The most distinctive residue of this site is a proline on a loop of the target, just beyond the end of a helix. It is a rigid, greasy knob, and four residues of the starting binder crowd around it. The target is an endonuclease, an enzyme that cuts nucleic acid, from an unclassified Mucilaginibacter. The binder is a nanobody, a single antibody domain that makes most of its contacts through three loops, CDR1 to CDR3. A computer model, not an experiment, decided whether each mutation strengthened, weakened or left binding unchanged, and the structures were modelled too.

Target sequence: MLIKQPYVYIMSNSYRTTFYIGVTSDLRARIWQHLNNEGSLFVKKYRLFDLMYYESFDRITDAIDREKQLKNWHRDWKINLIKSINPEMKDLKHELD

Starting nanobody: QVQLVESGGGLVQPGGSLRLSCAASGFSISDALMSWVRQAPGEGFEWVSSIKASGTTYDGDSAKGRFTTSRDDAKNTLYLQMSNLQPEDTGVYYCATARRVRGRGRRISWGQGTQVTVSS

Predicted structure:
Amino acid sequence: MLIKQPYVYIMSNSYRTTFYIGVTSDLRARIWQHLNNEGSLFVKKYRLFDLMYYESFDRITDAIDREKQLKNWHRDWKINLIKSINPEMKDLKHELD
Amino acid sequence: QVQLVESGGGLVQPGGSLRLSCAASGFSISDALMSWVRQAPGEGFEWVSSIKASGTTYDGDSAKGRFTTSRDDAKNTLYLQMSNLQPEDTGVYYCATARRVRGRGRRISWGQGTQVTVSS
């Protein structure tokens, strides 16, 4: 089970065509919110329920800066980042517990 | 402290070959996913390849047929053998790892990069 700490994460749909970048201090809880349509309206609308990437931080300010950086990236750059740690683009939710 | 140090970059003519190394310290690569990523001047990052602890490799479009990724767990080192290099392969090549850390899930680390320049 993950400890509560700052995370930046990327969600995607089943076709891996649309991506959502988020930041949270409680990754398991935030993913649960998305899965129950209690999170981002964007995630709900585009059904972005697969976890592609997550990265931990010691300080929330660093996570926020990382989130802002990633949101400005082209879609292909996000895919390249995901593949560098998840080359099969598998759903990583099982790693959360 | 976890550290990844790339080496083996340099200037090479089109059609040439280079072997990049990434020496890891502060952790064992034996159960980690290891990857190569590159960045050309003014471009975004491009995923080059990954290799699992099992030895299974995943190649990006730029690597297929020309680059071979390997690992030597005893030397704690990742390799990229590049052949038939072309000017569009010019860039900084980074080593990256994703390792499991108890209580944190995946922890990602990056090297400083090594410059590869392909020019006549």

Numbers simply count along each chain, not by an antibody scheme. The proline is target Pro87. In the starting model, the binder's Leu33 (CDR1), Trp47 (framework), and Ser50 and Tyr58 (both CDR2) packed against it. Binder Lys52 and Tyr58 reached the neighboring Glu88. CDR3 ran along a target strand around Tyr54, with Arg104 paired to Asp58 and Arg106 to Glu95. This starting design was the first current lead.

Round 1: serine 35 and serine 50

The mutations were serine 35 to alanine in CDR1 and serine 50 to arginine in CDR2. Predicted binding was far weaker, so the lead stood. In the lead, the Ser35 side chain hydrogen-bonded to the backbone of target Ser84, and Ser50 packed on Pro87. The model found no dependable placement for the variant, so there were no new contacts to compare. Arginine may simply be too large and charged for the spot beside Pro87, but the two mutations cannot be separated.

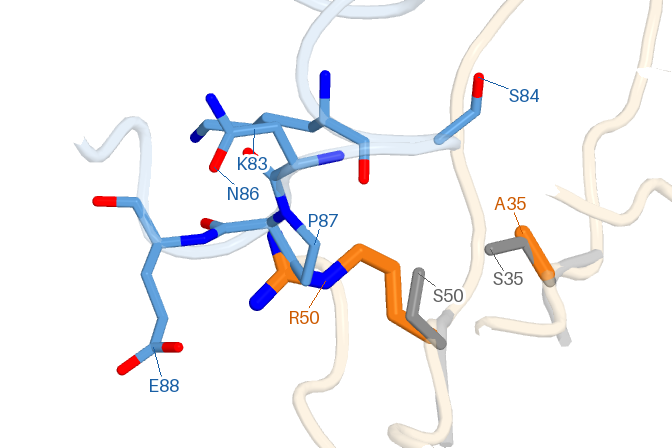
Serine 35 to alanine and serine 50 to arginine, laid onto the earlier design's pose, with target Ser84, Pro87 and Glu88; old side chains are gray, new ones orange and target residues blue. Throughout, dashed lines are the polar contacts of just the one model drawn; some don't hold up in repeat predictions, and the text doesn't count them.

Round 2: arginine 106

Here the mutation was arginine 106 to tyrosine, in CDR3. By the model, the variant was far less likely to bind, and it was dropped. Arg106 had packed on target Tyr54, Leu92 and Glu95, formed a salt bridge with Glu95 and hydrogen-bonded to the backbone of Ile85. With tyrosine, the prediction gave no trustworthy pose. A stiff aromatic ring is probably a poor stand-in for a long, flexible polar chain here.

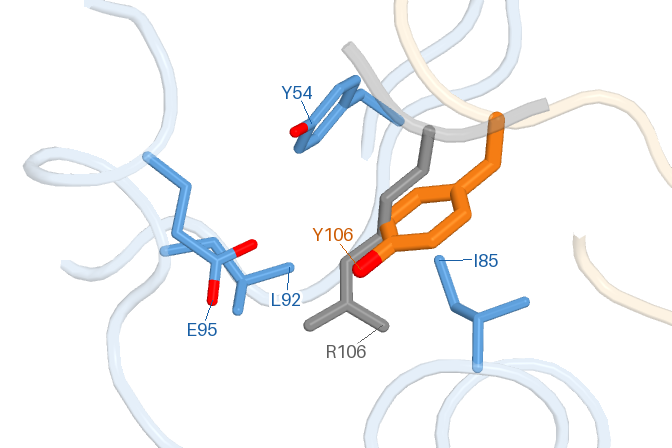
Arginine 106 to tyrosine, with target Tyr54, Ile85, Leu92 and Glu95.

Round 3: arginine 100 and arginine 106

Two CDR3 mutations came together: arginine 100 to tyrosine and arginine 106 to leucine. The pair came out behind in the prediction, and the lead was kept. Tyr100 had only a glancing contact with target Glu95, where Arg100 had packed. Leu106 still packed on Tyr54 but lost the salt bridge to Glu95 and the hydrogen bonds. Leucine's side chain cannot hydrogen-bond, which may explain part of the loss, though the shares of the two mutations are unknown.

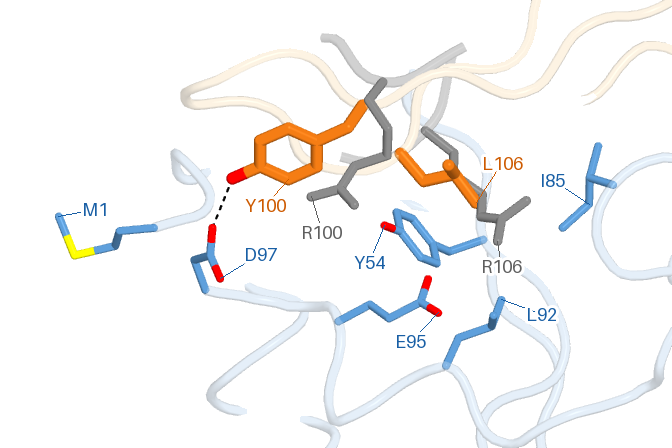
Arginine 100 to tyrosine and arginine 106 to leucine, with target Tyr54, Ile85, Leu92 and Glu95.

Round 4: aspartate 31 and isoleucine 108

Aspartate 31 to serine, in CDR1, was paired with isoleucine 108 to valine, in CDR3. Predicted binding was essentially unchanged, and the lead stayed as it was. Residue 31 had no steady target contact before or after. Ile108 had packed on target Tyr53, Glu55 and Ile85, while the shorter Val108 kept only Ile85. Valine is still greasy, which may be why the trimmed contact cost so little.

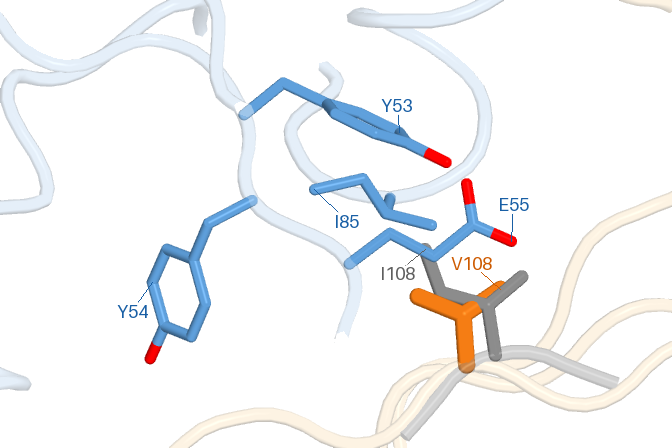
Isoleucine 108 to valine, with target Tyr53, Tyr54, Glu55 and Ile85.

Round 5: glycine 105 and arginine 106

This round combined glycine 105 to leucine with arginine 106 to leucine, side by side in CDR3. Predicted binding was far weaker, and the variant was rejected. Leu105 gained packing on target Leu2, Tyr7 and Tyr54, but Leu106 kept only its packing on Tyr54 and a backbone hydrogen bond there. Nearby, Gly103 lost its backbone pairing with Ile3, and Arg104 its backbone bond to Tyr7. The added greasy contact apparently did not repay the lost polar ones.

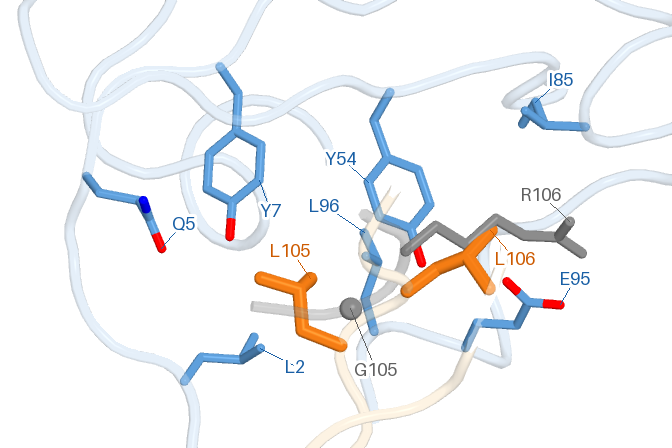
Glycine 105 to leucine and arginine 106 to leucine, with target Leu2, Tyr7, Tyr54 and Glu95.

Round 6: arginine 104 and arginine 106

Both mutations swapped one positive residue for another: arginine 104 to lysine and arginine 106 to lysine. The double variant came out ahead in the prediction and became the current lead. Lys104 kept the salt bridge to target Asp58 but gave up its contacts with Gln5, while Lys106 kept the one to Glu95. The backbone at both positions now hydrogen-bonded to Ser56, and the Arg107 side chain reached Ser56 as well. Keeping the positive charge probably helped preserve the pairings with the two acids; which lysine mattered more is unresolved.

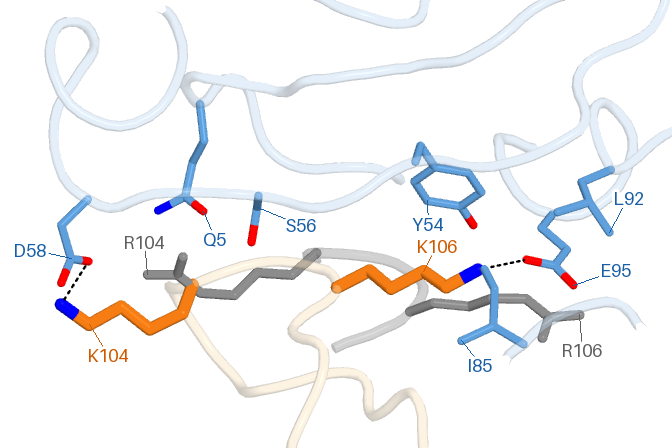
Arginine 104 to lysine and arginine 106 to lysine, with target Gln5, Ser56, Asp58 and Glu95.

Round 7: leucine 33

The mutation was leucine 33 to phenylalanine, in CDR1. It was less likely to bind, by the model, so the lead was unchanged. Phe33 still packed on target Ile85 and Pro87, just as Leu33 had. The differences lay around it: Ser50 no longer packed on Pro87, and Phe45 lost its backbone hydrogen bond to Asn80. The larger ring may have crowded its neighbors.

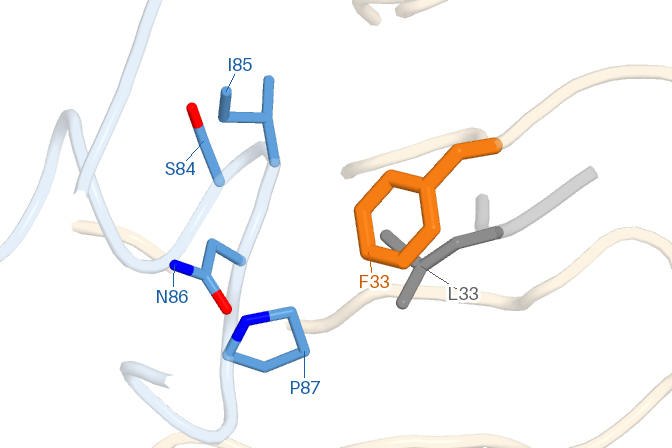
Leucine 33 to phenylalanine, with target Ser84, Ile85, Asn86 and Pro87.

Round 8: leucine 33 and tyrosine 58

Leucine 33 to asparagine was tried with tyrosine 58 to arginine, in CDR2. Predicted binding was far weaker, and the lead held. In the lead, Leu33 packed on target Ile85 and Pro87, and Tyr58 packed on Pro87 and Glu88 with a hydrogen bond to Glu88. No reliable pose emerged for the variant. Polar asparagine is a likely mismatch for the greasy surface under residue 33, but the effect of arginine 58 was not isolated.

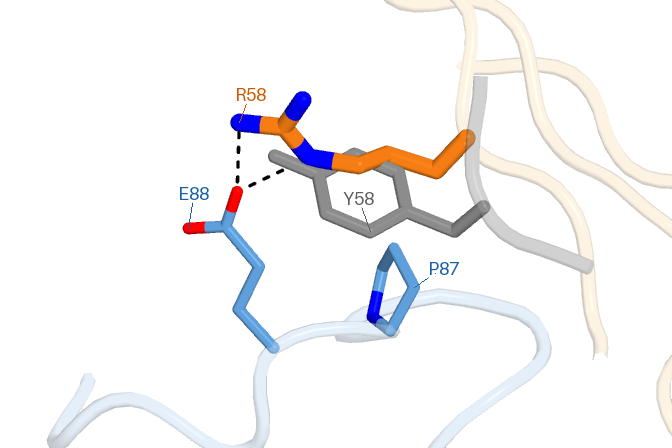
Tyrosine 58 to arginine, with target Pro87 and Glu88.

Round 9: leucine 33 and tyrosine 58 again

This time the mutations were leucine 33 to tyrosine and tyrosine 58 to methionine. The pair fell far behind in the prediction and was not carried forward. Both new residues packed on the same target residues as before, Tyr33 on Ile85 and Pro87, Met58 on Pro87 and Glu88. However, the hydrogen bond from residue 58 to Glu88 was gone, as was Ser50's packing on Pro87. Methionine cannot replace tyrosine's hydroxyl, a plausible part of the cost.

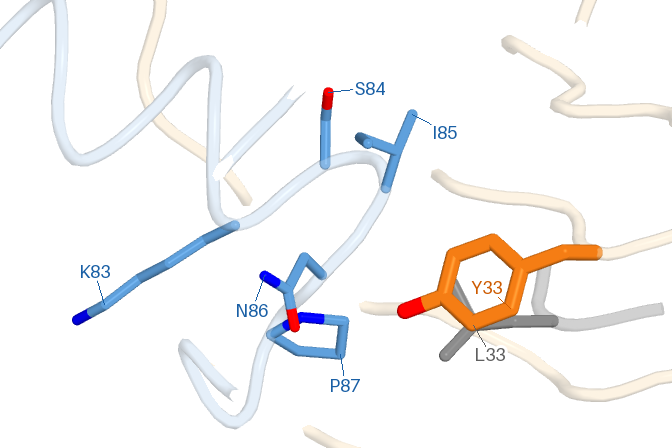
Leucine 33 to tyrosine, with target Ser84, Ile85, Asn86 and Pro87.

Round 10: glycine 105 and isoleucine 108

Glycine 105 to leucine was combined with isoleucine 108 to aspartate. By the model, this variant was far less likely to bind, and the lead remained. The whole binder shifted on the target. Leu105 packed on Tyr54, but Asp108 had no steady contact where Ile108 had packed on Glu55 and Ile85, and Lys104 lost its salt bridge to Asp58. A negative charge beside Glu55 and greasy Ile85 is an unpromising fit, though leucine 105 may have contributed.

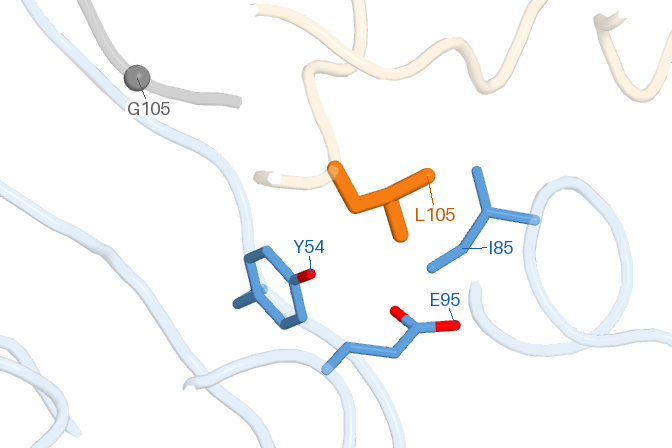
Glycine 105 to leucine, the old binder laid onto the new pose, with target Tyr54, Ile85 and Glu95.

Round 11: leucine 33 and isoleucine 108

The two mutations, leucine 33 to valine and isoleucine 108 to methionine, both traded one greasy side chain for another. Predicted binding was nonetheless far weaker, and the lead was retained. Val33 packed on target Pro87 but no longer on Ile85, consistent with its shorter side chain. Met108 kept the contacts of Ile108, on Glu55 and Ile85. Trp47 lost its packing on Pro87 and its backbone bond to Asn80. These changes do not fully account for so large a drop.

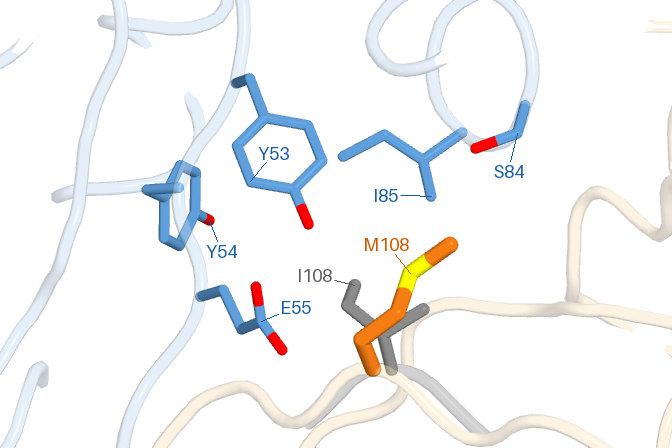
Isoleucine 108 to methionine, with target Tyr53, Tyr54, Glu55 and Ile85.

Round 12: lysine 106

A single mutation, lysine 106 to glutamine, was made in CDR3. It came out ahead in the prediction and became the current lead. The salt bridge to target Glu95 disappeared, yet the Gln106 side chain hydrogen-bonded to both the side chain and the backbone of Tyr54, while its own backbone bonded to Tyr7 and Ser56. An uncharged but polar side chain seems to suit the surroundings of Tyr54 well.

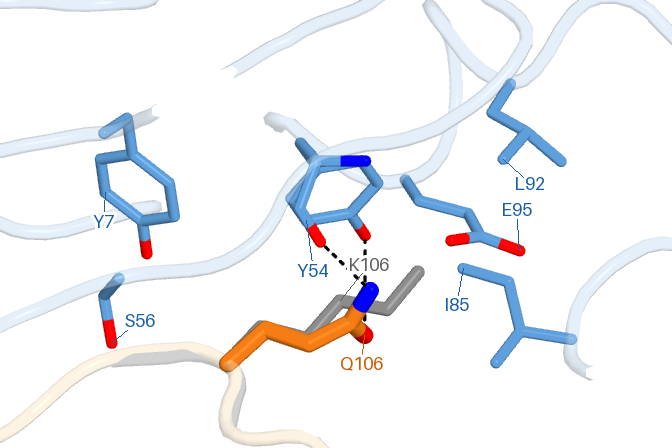
Lysine 106 to glutamine, with target Tyr7, Tyr54, Ser56 and Glu95.

Round 13: isoleucine 108

Isoleucine 108 to arginine was tested alone. Predicted binding was far weaker, and the lead stood. Ile108 had packed on target Glu55 and Ile85; with arginine, the model could not place the binder with any assurance. Glu55 might seem to invite a positive charge, but a long charged chain probably sits badly against Ile85.

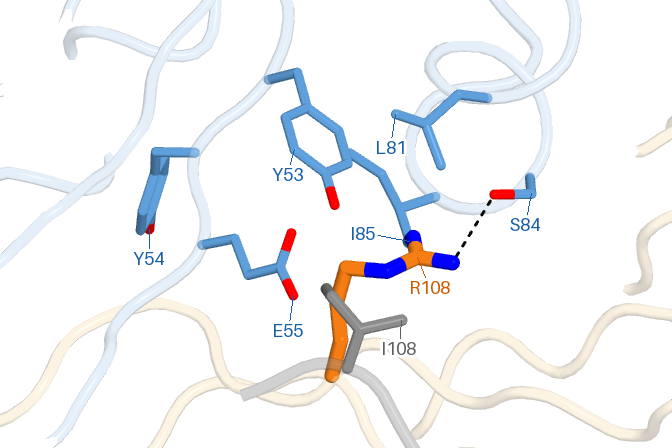
Isoleucine 108 to arginine, with target Tyr53, Glu55, Ser84 and Ile85.

Round 14: alanine 53

The mutation was alanine 53 to serine, in CDR2. Predicted binding held level, and the lead was not replaced. Neither side chain had a steady contact with the target. A small change away from the interface would be expected to matter little.

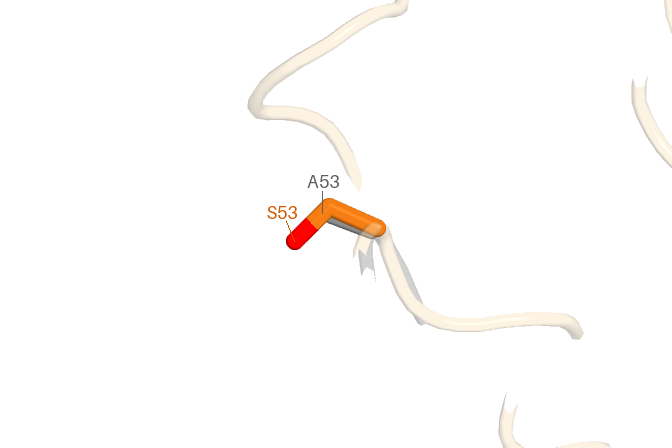
Alanine 53 to serine, with no target residue close enough to be drawn.

Round 15: alanine 32 and isoleucine 108

Alanine 32 to leucine, in CDR1, was paired with isoleucine 108 to valine. Stronger binding was predicted, and the double variant became the current lead. Leu32 made no steady target contact, and neither had Ala32. Val108 packed on target Glu55 and Ile85, exactly as Ile108 had. The contacts therefore do not explain the gain, nor show which mutation brought it.

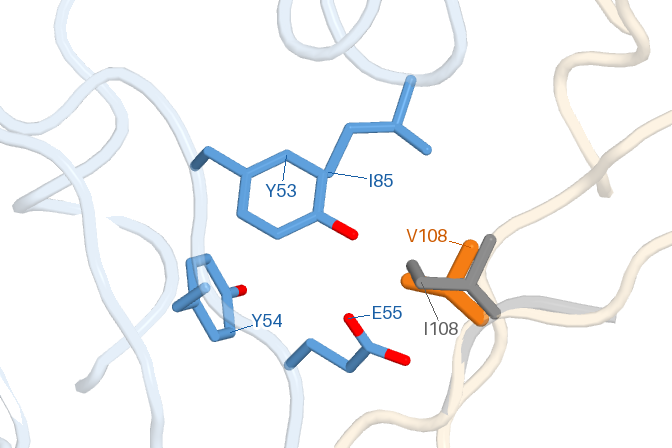
Isoleucine 108 to valine, with target Tyr53, Tyr54, Glu55 and Ile85.

Round 16: alanine 98

Alanine 98 to glutamine was the only mutation, at the start of CDR3. The variant dropped far behind in the prediction and was discarded. Gln98 still packed on target Ile85 and added a hydrogen bond to the backbone of Tyr54. Meanwhile Arg100 lost its packing on Leu2 and its hydrogen bonds to Tyr54 and the backbone of Glu95. The bulkier side chain may have displaced Arg100.

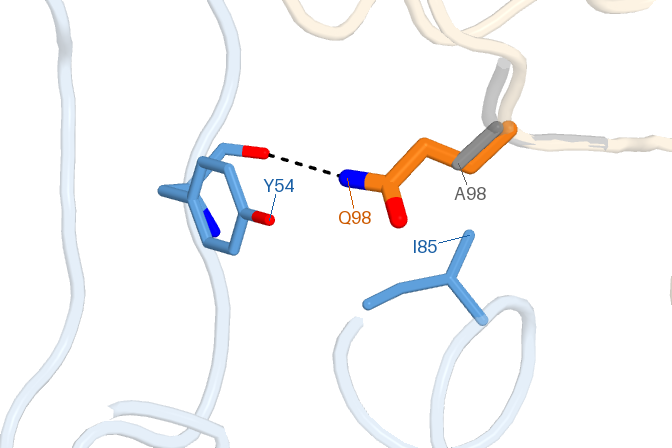
Alanine 98 to glutamine, with target Tyr54 and Ile85.

Round 17: glycine 103

In this round glycine 103 was changed to alanine, in CDR3. The model saw no real difference in binding, and the lead stayed. Both residues only brushed target Ile3 and Gln5. One extra methyl group at such a loose contact is a small change.

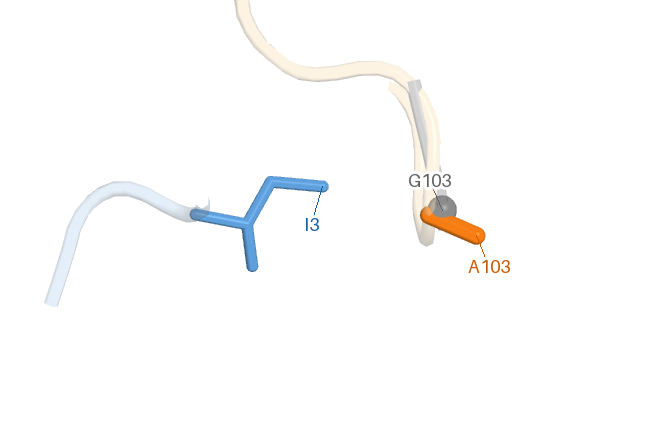
Glycine 103 to alanine, with target Ile3.

Round 18: serine 35 and valine 108

Serine 35 to arginine was combined with valine 108 to leucine. Predicted binding was far weaker, and the lead was kept. Ser35 had packed on target Ser84 and hydrogen-bonded to its backbone, while Val108 had packed on Glu55 and Ile85. No credible pose was found for the variant. Arginine is much larger than serine and probably does not fit so close a contact, but leucine's share is unknown.

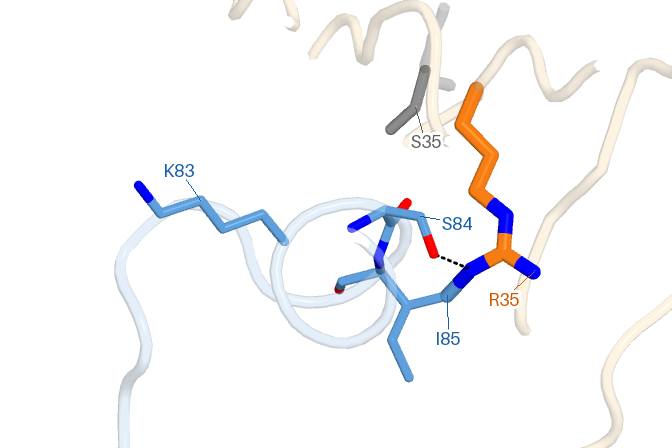
Serine 35 to arginine, with target Lys83, Ser84 and Ile85.

The best design

The overall best was the lead from round 15. It differs from the start by leucine 32, lysine 104, glutamine 106 and valine 108, and its predicted binding is far stronger than the starting design's. Whether it truly binds is unknown.

Final nanobody: QVQLVESGGGLVQPGGSLRLSCAASGFSISDLLMSWVRQAPGEGFEWVSSIKASGTTYDGDSAKGRFTTSRDDAKNTLYLQMSNLQPEDTGVYYCATARRVRGKGQRVSWGQGTQVTVSS

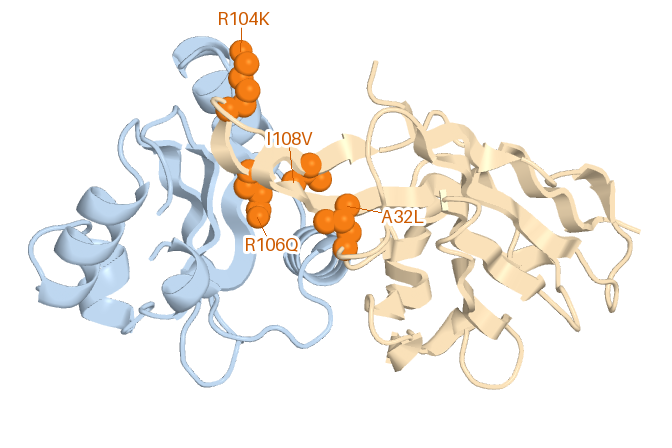
The whole final complex, with the target pale blue, the binder pale orange and the side chains that differ from the start shown as orange spheres.

What this target wants from a binder

The predictions favor a greasy center with polar contacts around it. Over Ile85 and Pro87, leucine is the best choice seen at position 33: phenylalanine alone was worse, and asparagine, tyrosine and valine all failed in company with other mutations. Position 108 favors a compact, branched greasy residue, isoleucine or valine. Arginine alone was clearly unfavorable there, while aspartate, methionine and leucine appeared only in losing pairs.

Beside Tyr54 and Ser56, position 106 favors a flexible polar side chain, with glutamine ahead of lysine; tyrosine failed alone, and leucine failed in both pairs. Lysine at 104 keeps a positive charge facing Asp58, though its own benefit was never isolated. Small residues look safest at 35, 98 and 105, but only the case against glutamine 98 rests on a single mutation. Keeping serine 50 and tyrosine 58 near Pro87 is prudent, since their replacements were tested only in pairs. Positions 53 and 103 tolerated small changes and offered no gain.